# Side-chain swaps in a minibinder against an LTD domain-containing protein

The starting design is a helical minibinder of 73 residues, and its target is an LTD domain-containing protein.

Target sequence: MTIAVGGSLVAAAPAQAAPAVMITKVYYDSPGSDKGSNSSLNAEYVRLTNKRSTVINLKGWYVRDKAGYTYKFTSDYRVGAGTSIIIHTGKGTNRGTQRYWGRSWYVWNNTGDTAYLRNSSGSLVDSCTWRSRGSGYTYC

Starting binder sequence: SSQNLRDWANFKFKDKDDVLRFLRLLEQQAQQGNRRAQQVLDFLYRQFDQQQGQSPADLQKAAQDFIRRLMAQ

Folding the sequences together gives this model.
């Protein structure tokens, strides 16, 4: 009897439920010219959705691109069950579900990139990849 | 280091992805201790923060002019 015990099927835990928080959309190609106006920067965003049936505190969690540009939730931020939040690339005042990276230039490449969501321990929670320009946004 | 500045003075910005690529290049160099890369990065972010709505071509010219001034020091 041959036993295939390696990590092929069981190296990780059995298939788990969907991530506790998912990247559900990335708008990576703002409409119009890419001249870096704050309105154009804020049309670029990442949407996160709490998939749990309970509130989750995102303190210490972060979104990162391939190059290491990082948005980190540096203080308590409690997100209700099923609630989506938006992380805009540009400047603005955090309010409700709207969060602002405060960048002065874009983060997300039009022609391909990956958004990574990591928890406060640095563990990967979810990722979202696009490989071509497409319509300027992708559902994940 | 002067070869780095000459190479950077020839970098072309067709679109926002080119600017991002250049920023990433400079950040990698600055992380390795290249002080000139940090100077160019600081200049570019000051340009961005002015919020005047500059095209990639305008940013290219501004960066090239700054880099050439560094080369003349």

Every structure and binding outcome here is computed, not measured.

The binder's second helix lies along the target's loop from Arg103 to Thr111. Binder Lys16 and Asp17 make polar contacts at one end, and Arg24 and Glu27 at the other. Between them, binder Val19, Leu20 and Leu23 meet target Trp105, as do Phe48 from helix 3 and Leu59 from helix 4. Each round alters the running best, initially this design, and is judged against it.

## Round 1: Lys16→Glu and Asp17→Thr

Do these helix 2 swaps affect binding?

Prediction: They seem to, weakening it greatly. Lys16 forms a salt bridge with target Glu44, while Asp17 hydrogen-bonds to target Asn110 and Thr111. The variant has no reliable placement. Glutamate facing Glu44 could be repelled, though either swap may contribute.

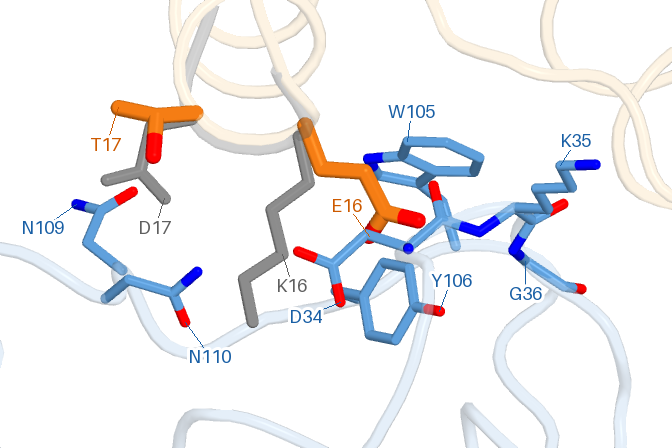
Lys16→Glu and Asp17→Thr overlaid on the earlier pose near target Asp34 and Asn110, with old side chains gray, new ones orange and target residues blue. The close-ups each come from a single predicted structure, whose polar contacts are dashed; the text follows the consensus of the predictions, so the two can differ.

## Round 2: Val19→Ala and Tyr45→Asp

Does this version bind better than the running best?

Prediction: No, binding declines. Alanine still touches target Trp105. On helix 3, Asp45 hydrogen-bonds to target Ser104, replacing tyrosine's bond to target Arg103. Binder Lys16 loses touch with Trp105, and the new hydrogen bonds binder Arg24 makes apparently do not compensate.

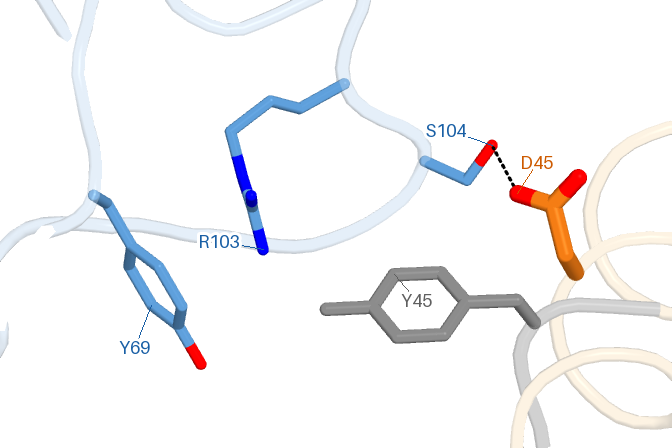
Tyr45→Asp near target Arg103 and Ser104.

## Round 3: Leu20→Ile and Tyr45→Ile

Should these swaps be carried forward?

Prediction: No, they seem to undermine binding severely. Leu20 rests against target Trp105, Tyr106, Val107 and Asn109, and the variant finds no dependable pose. Isoleucine branches near the backbone and may fit poorly at 20, while at 45 it cannot supply tyrosine's hydrogen bond.

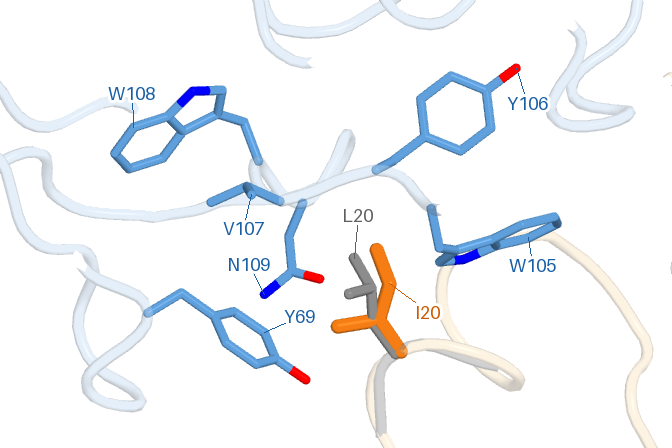
Leu20→Ile overlaid on the earlier pose beside target Trp105 and Asn109.

## Round 4: Val19→Ala

Is this swap alone positive, negative or null for affinity?

Prediction: Most likely strongly negative. Valine's contact with target Trp105 gives way to an uncertain pose, suggesting that alanine covers too little of the ring. The contacts do not explain why it fares less badly alongside Tyr45→Asp.

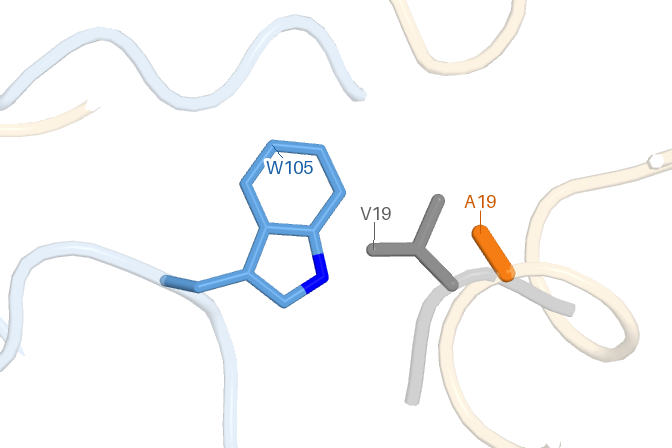
Val19→Ala overlaid on the earlier pose beside target Trp105.

## Round 5: Leu20→Val and Phe48→Ala

What is this pair likely to do to binding?

Prediction: Diminish it sharply, leaving no trustworthy pose. Both original side chains touch target Trp105, and Phe48 also meets target Ser104. Shrinking both may leave gaps around the tryptophan, but their effects cannot be separated.

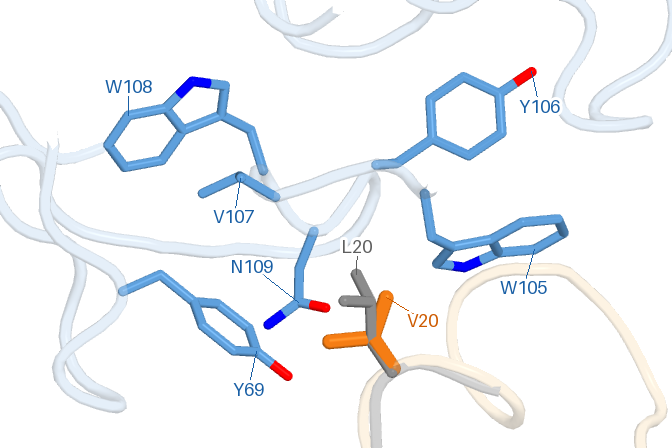
Leu20→Val overlaid on the earlier pose near target Trp105 and Val107.

## Round 6: Val19→Tyr

Does this swap change how well the binder binds?

Prediction: It seems to, and binding is much weaker. No convincing pose emerges with tyrosine where valine meets target Trp105. Since alanine also fares badly, this spot probably needs a close match in size.

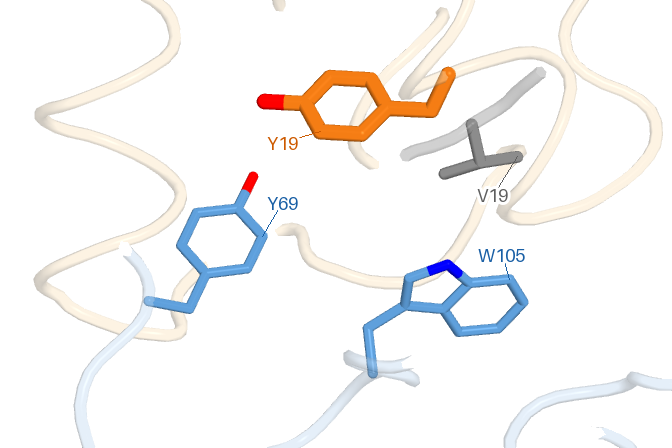
Val19→Tyr near target Trp105 and Tyr69.

## Round 7: Leu20→Asn

Compared with the running best, is binding improved?

Prediction: Yes, greatly, and this becomes the running best. Where leucine only rests against the loop, asparagine hydrogen-bonds to target Trp105 and Asn109. Binder Arg24 leaves target Tyr69 and gains hydrogen bonds to target Asn109 and the Val107 backbone, while binder Lys16 loses its Trp105 contact. A compact amide, able to both donate and accept hydrogen bonds, seems to satisfy polar groups that leucine merely covers.

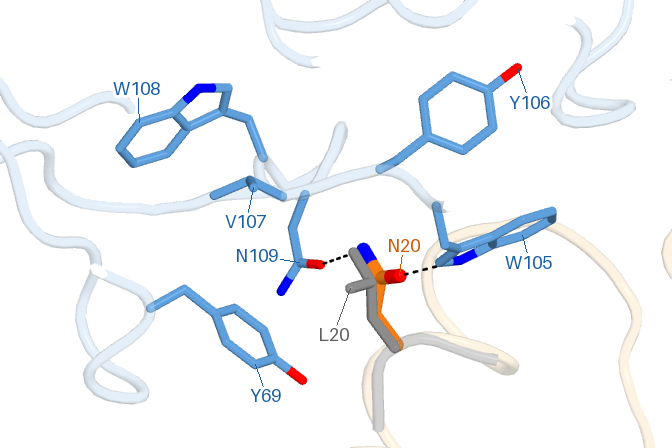
Leu20→Asn beside target Trp105, Val107 and Asn109.

## Round 8: Gln31→Arg

Does this swap belong in an affinity-matured design?

Prediction: It is optional, as binding seems unaffected. Neither side chain at this helix 2 position keeps a steady contact with the target, so the added charge presumably has no partner. Gln31 stays.

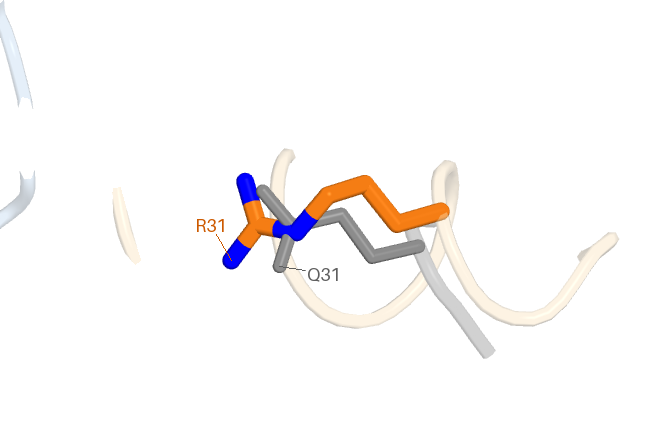
Gln31→Arg, with no target residue near enough to draw.

## Round 9: Phe48→Ile and Gln52→His

How does this pair rate for affinity?

Prediction: Strongly negative, most likely. Ile48 still meets target Ser104 and Trp105, but His52, in a binder loop, gives up glutamine's faint contact with target Lys35 and Asn38. Binder Arg24 also loses its hydrogen bonds to target Val107 and Asn109, and binder Tyr45 its bond to target Arg103. These distant losses suggest that the binder sits differently.

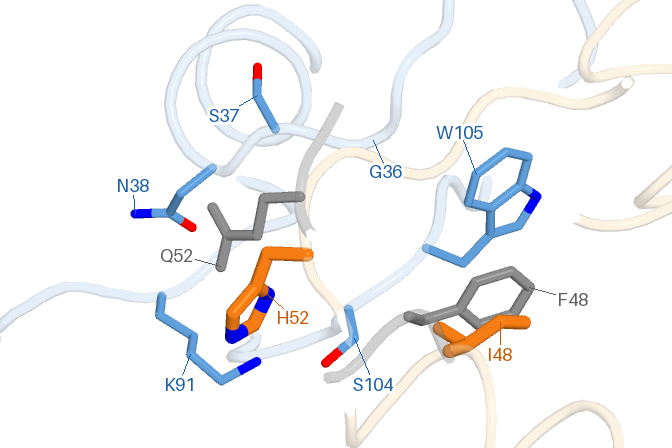
Phe48→Ile and Gln52→His near target Asn38, Ser104 and Trp105.

## Round 10: Asp17→Tyr and Val19→His

What happens to binding with these swaps?

Prediction: It likely drops steeply, and the pose becomes unreliable. Two rings replace the small side chains that meet target Asn110, Thr111 and Trp105. Crowding or the loss of aspartate's hydrogen bonds could be responsible.

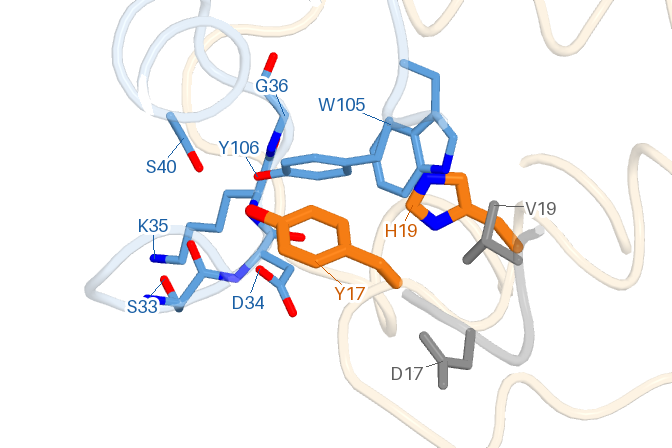
Asp17→Tyr and Val19→His overlaid on the earlier pose near target Asp34 and Trp105.

## Round 11: Lys16→His

Does this swap make a difference to binding?

Prediction: Apparently so, with a large loss. Besides pairing with target Glu44, lysine hydrogen-bonds to target Asn110 and the backbone of target Tyr28 and Trp108. Histidine yields no credible pose, probably because it is shorter and mostly uncharged.

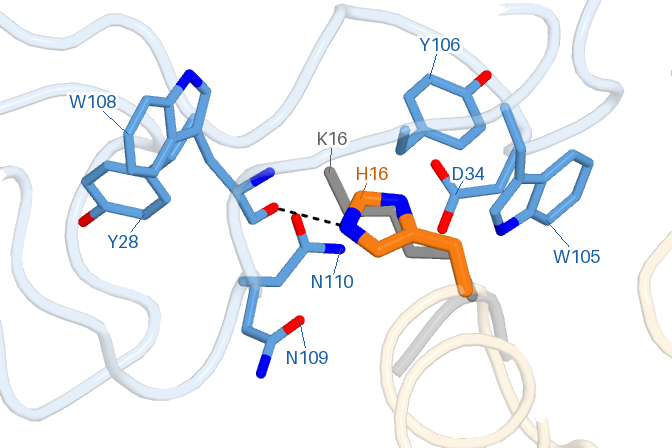
Lys16→His near target Tyr28, Trp108 and Asn110.

## Round 12: Leu23→Phe

Is this version an improvement on the running best?

Prediction: No, binding declines. Phenylalanine keeps leucine's contact with target Trp105, but binder Arg24, Tyr45 and Asp49 lose polar links to target Asn109, Arg103 and Lys91, respectively. The larger ring may nudge helices 2 and 3 out of position.

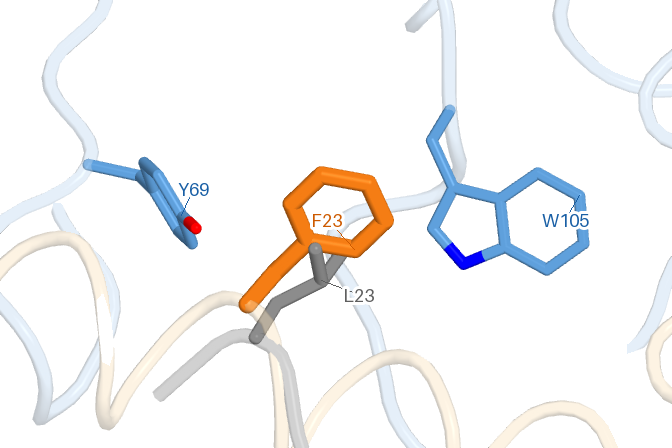
Leu23→Phe near target Trp105 and Tyr69.

## Round 13: Arg24→Gln and Phe48→Leu

Is this pair worth keeping for affinity?

Prediction: It is optional, with binding about level. Leu48 retains the contacts with target Ser104 and Trp105. Gln24 rests on target Ala67 and Tyr69, giving up arginine's hydrogen bonds and its salt bridges with target Asp65 and Asp113. Those links may be worth less than they look, or leucine may offset their loss. Neither swap is kept.

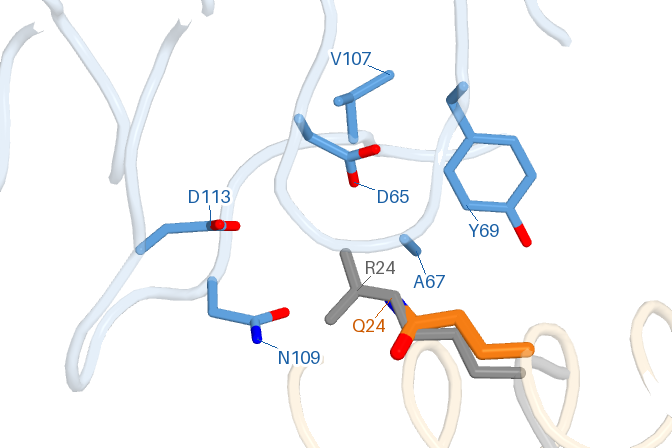
Arg24→Gln near target Asp65, Tyr69 and Asp113.

## Round 14: Lys16→Ser

Would this swap be positive, negative or null for affinity?

Prediction: Most likely very negative, with no settled pose. Serine can hydrogen-bond, but it is probably too short to reach lysine's partners and has no charge to offer target Glu44. Polarity alone appears insufficient here.

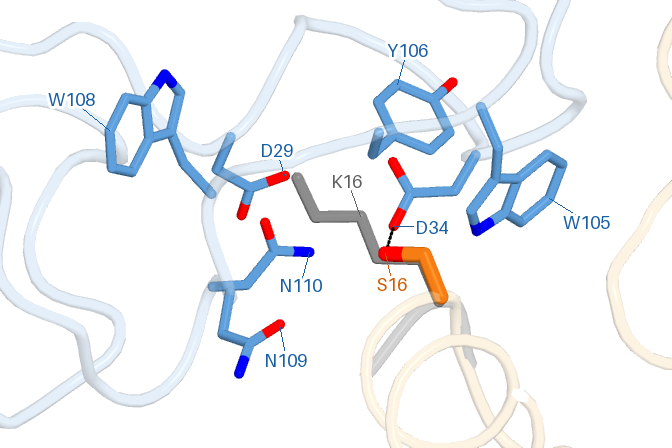
Lys16→Ser near target Asp34, Trp108 and Asn110.

## Round 15: Glu27→Asp and Gly53→Leu

What are these swaps likely to do to binding?

Prediction: Enhance it, and both join Asn20 in the running best. The shorter Asp27 still touches and hydrogen-bonds to target Tyr69. In the binder's loop, Leu53 only grazes target Lys35 and Trp105, and the backbone bonds from binder positions 53 and 54 to Lys35 disappear. Binder Gln51 gains contact with target Ser37, while binder Leu59 leaves Trp105 and binder Arg24 loses its bond to target Asn109. The loop may settle more favorably, but the contacts do not clearly explain the gain or credit either swap.

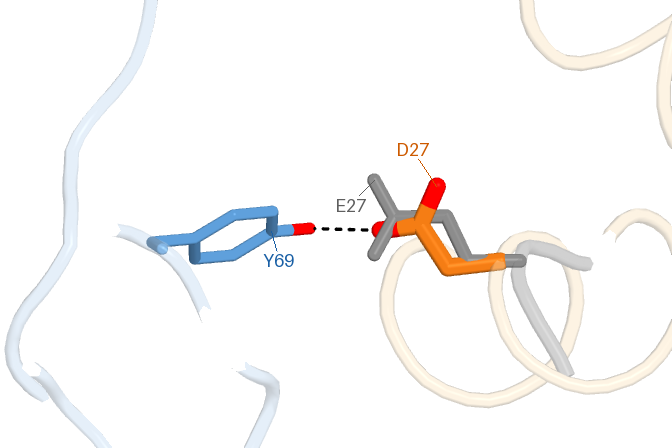
Glu27→Asp beside target Tyr69.

## Round 16: Gln54→Asn

Does shortening this loop side chain affect binding?

Prediction: It does not appear to. Glutamine only brushes target Lys35, and asparagine brushes both that residue and target Ser33. Such marginal contacts probably contribute little, and Gln54 stays.

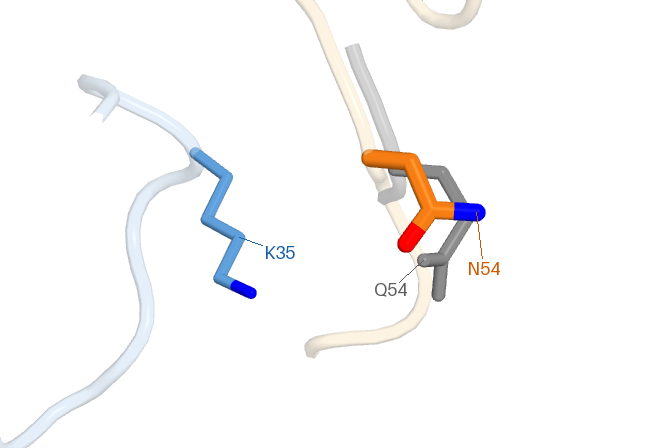
Gln54→Asn near target Lys35.

## Round 17: Phe48→Lys and Asp49→Glu

Does this helix 3 variant outperform the running best?

Prediction: No, binding falls. Both positions keep their contacts, Lys48 adds target Gly36, and Glu49 forms a salt bridge with target Lys91. Binder Leu59 returns to target Trp105 as binder Gln51 leaves target Ser37. Replacing a ring with a charged chain beside the tryptophan may cost more than the new contacts repay.

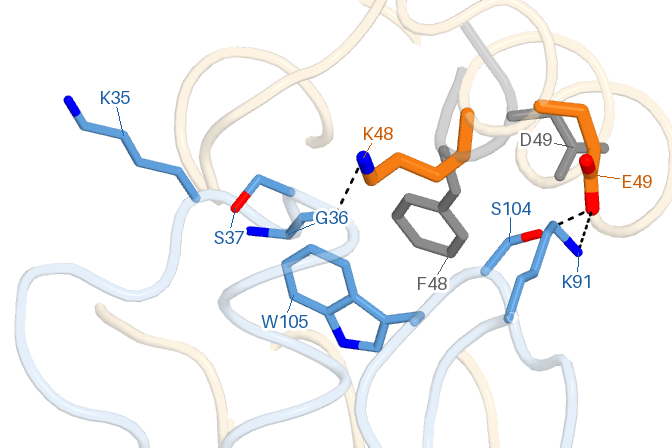
Phe48→Lys and Asp49→Glu near target Lys91, Ser104 and Trp105.

## Round 18: Val19→Asp and Phe48→Ile

Should these swaps go forward?

Prediction: No, they seem to damage binding badly, and no reliable pose remains. Both positions border target Trp105, where burying aspartate's charge is probably costly. Ile48 also appears in round 9, however, so it may share the blame.

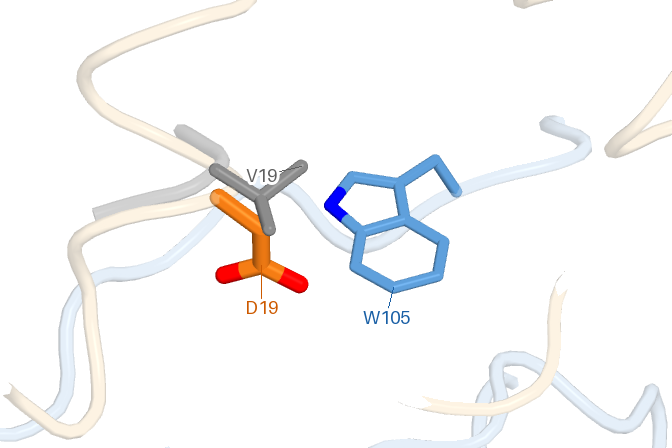
Val19→Asp overlaid on the earlier pose beside target Trp105.

## Round 19: Asn20→Tyr

How does this swap rate for affinity?

Prediction: Heavily negative, most likely. Asparagine's hydrogen bonds to target Trp105 and Asn109 give way to an uncertain pose. Tyrosine's hydroxyl sits at the end of a bulky ring that probably cannot fit this close to the loop.

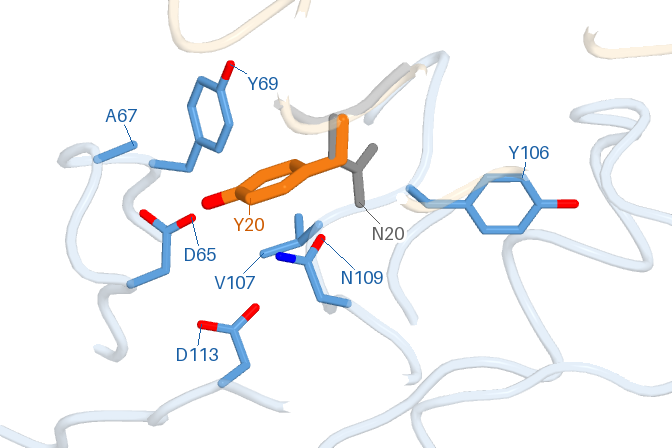
Asn20→Tyr overlaid on the earlier pose near target Val107 and Asn109.

## The final design

The best design overall comes from round 15 and carries Leu20→Asn, Glu27→Asp and Gly53→Leu. It has a confidently modelled interface and is predicted to bind far better than the start.

Final binder sequence: SSQNLRDWANFKFKDKDDVNRFLRLLDQQAQQGNRRAQQVLDFLYRQFDQQQLQSPADLQKAAQDFIRRLMAQ

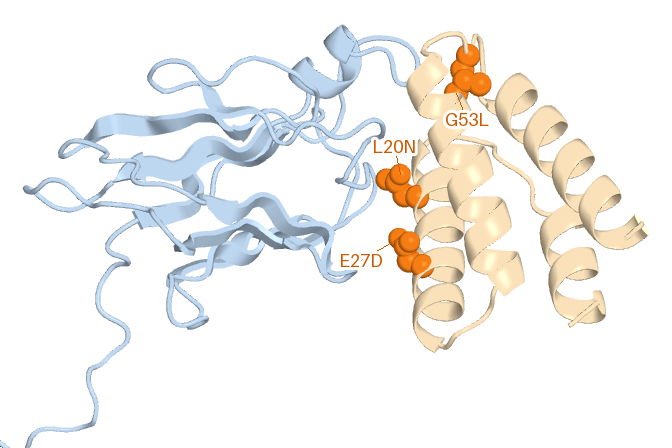
The final complex, with the target pale blue, the binder pale orange and the changed side chains as orange spheres.

## What this target wants

The predictions favor a binder whose helix 2 matches the target's Trp105 to Thr111 loop in both shape and polarity. Binder position 16 needs lysine's reach and charge for target Glu44 and nearby backbone. Position 20 does best with asparagine, bonding to target Trp105 and Asn109. Asp17 is worth retaining for target Asn110 and Thr111, though it is never changed alone.

Around target Trp105, the predictions favor fitted nonpolar side chains on the binder: valine at 19, leucine at 23 and phenylalanine at 48, where leucine may also serve. Binder Asp27 and Leu53 are favored as a pair. Binder Tyr45 keeps a hydrogen bond to target Arg103, while positions 31 and 54, and perhaps 24, look more forgiving.

The swaps to avoid are those that remove the positive charge at 16, shrink 19, or put rings at 19, 20 or 23. Charges at 19 or 48 and isoleucine at 48 also look unfavorable, although that evidence comes only from paired swaps.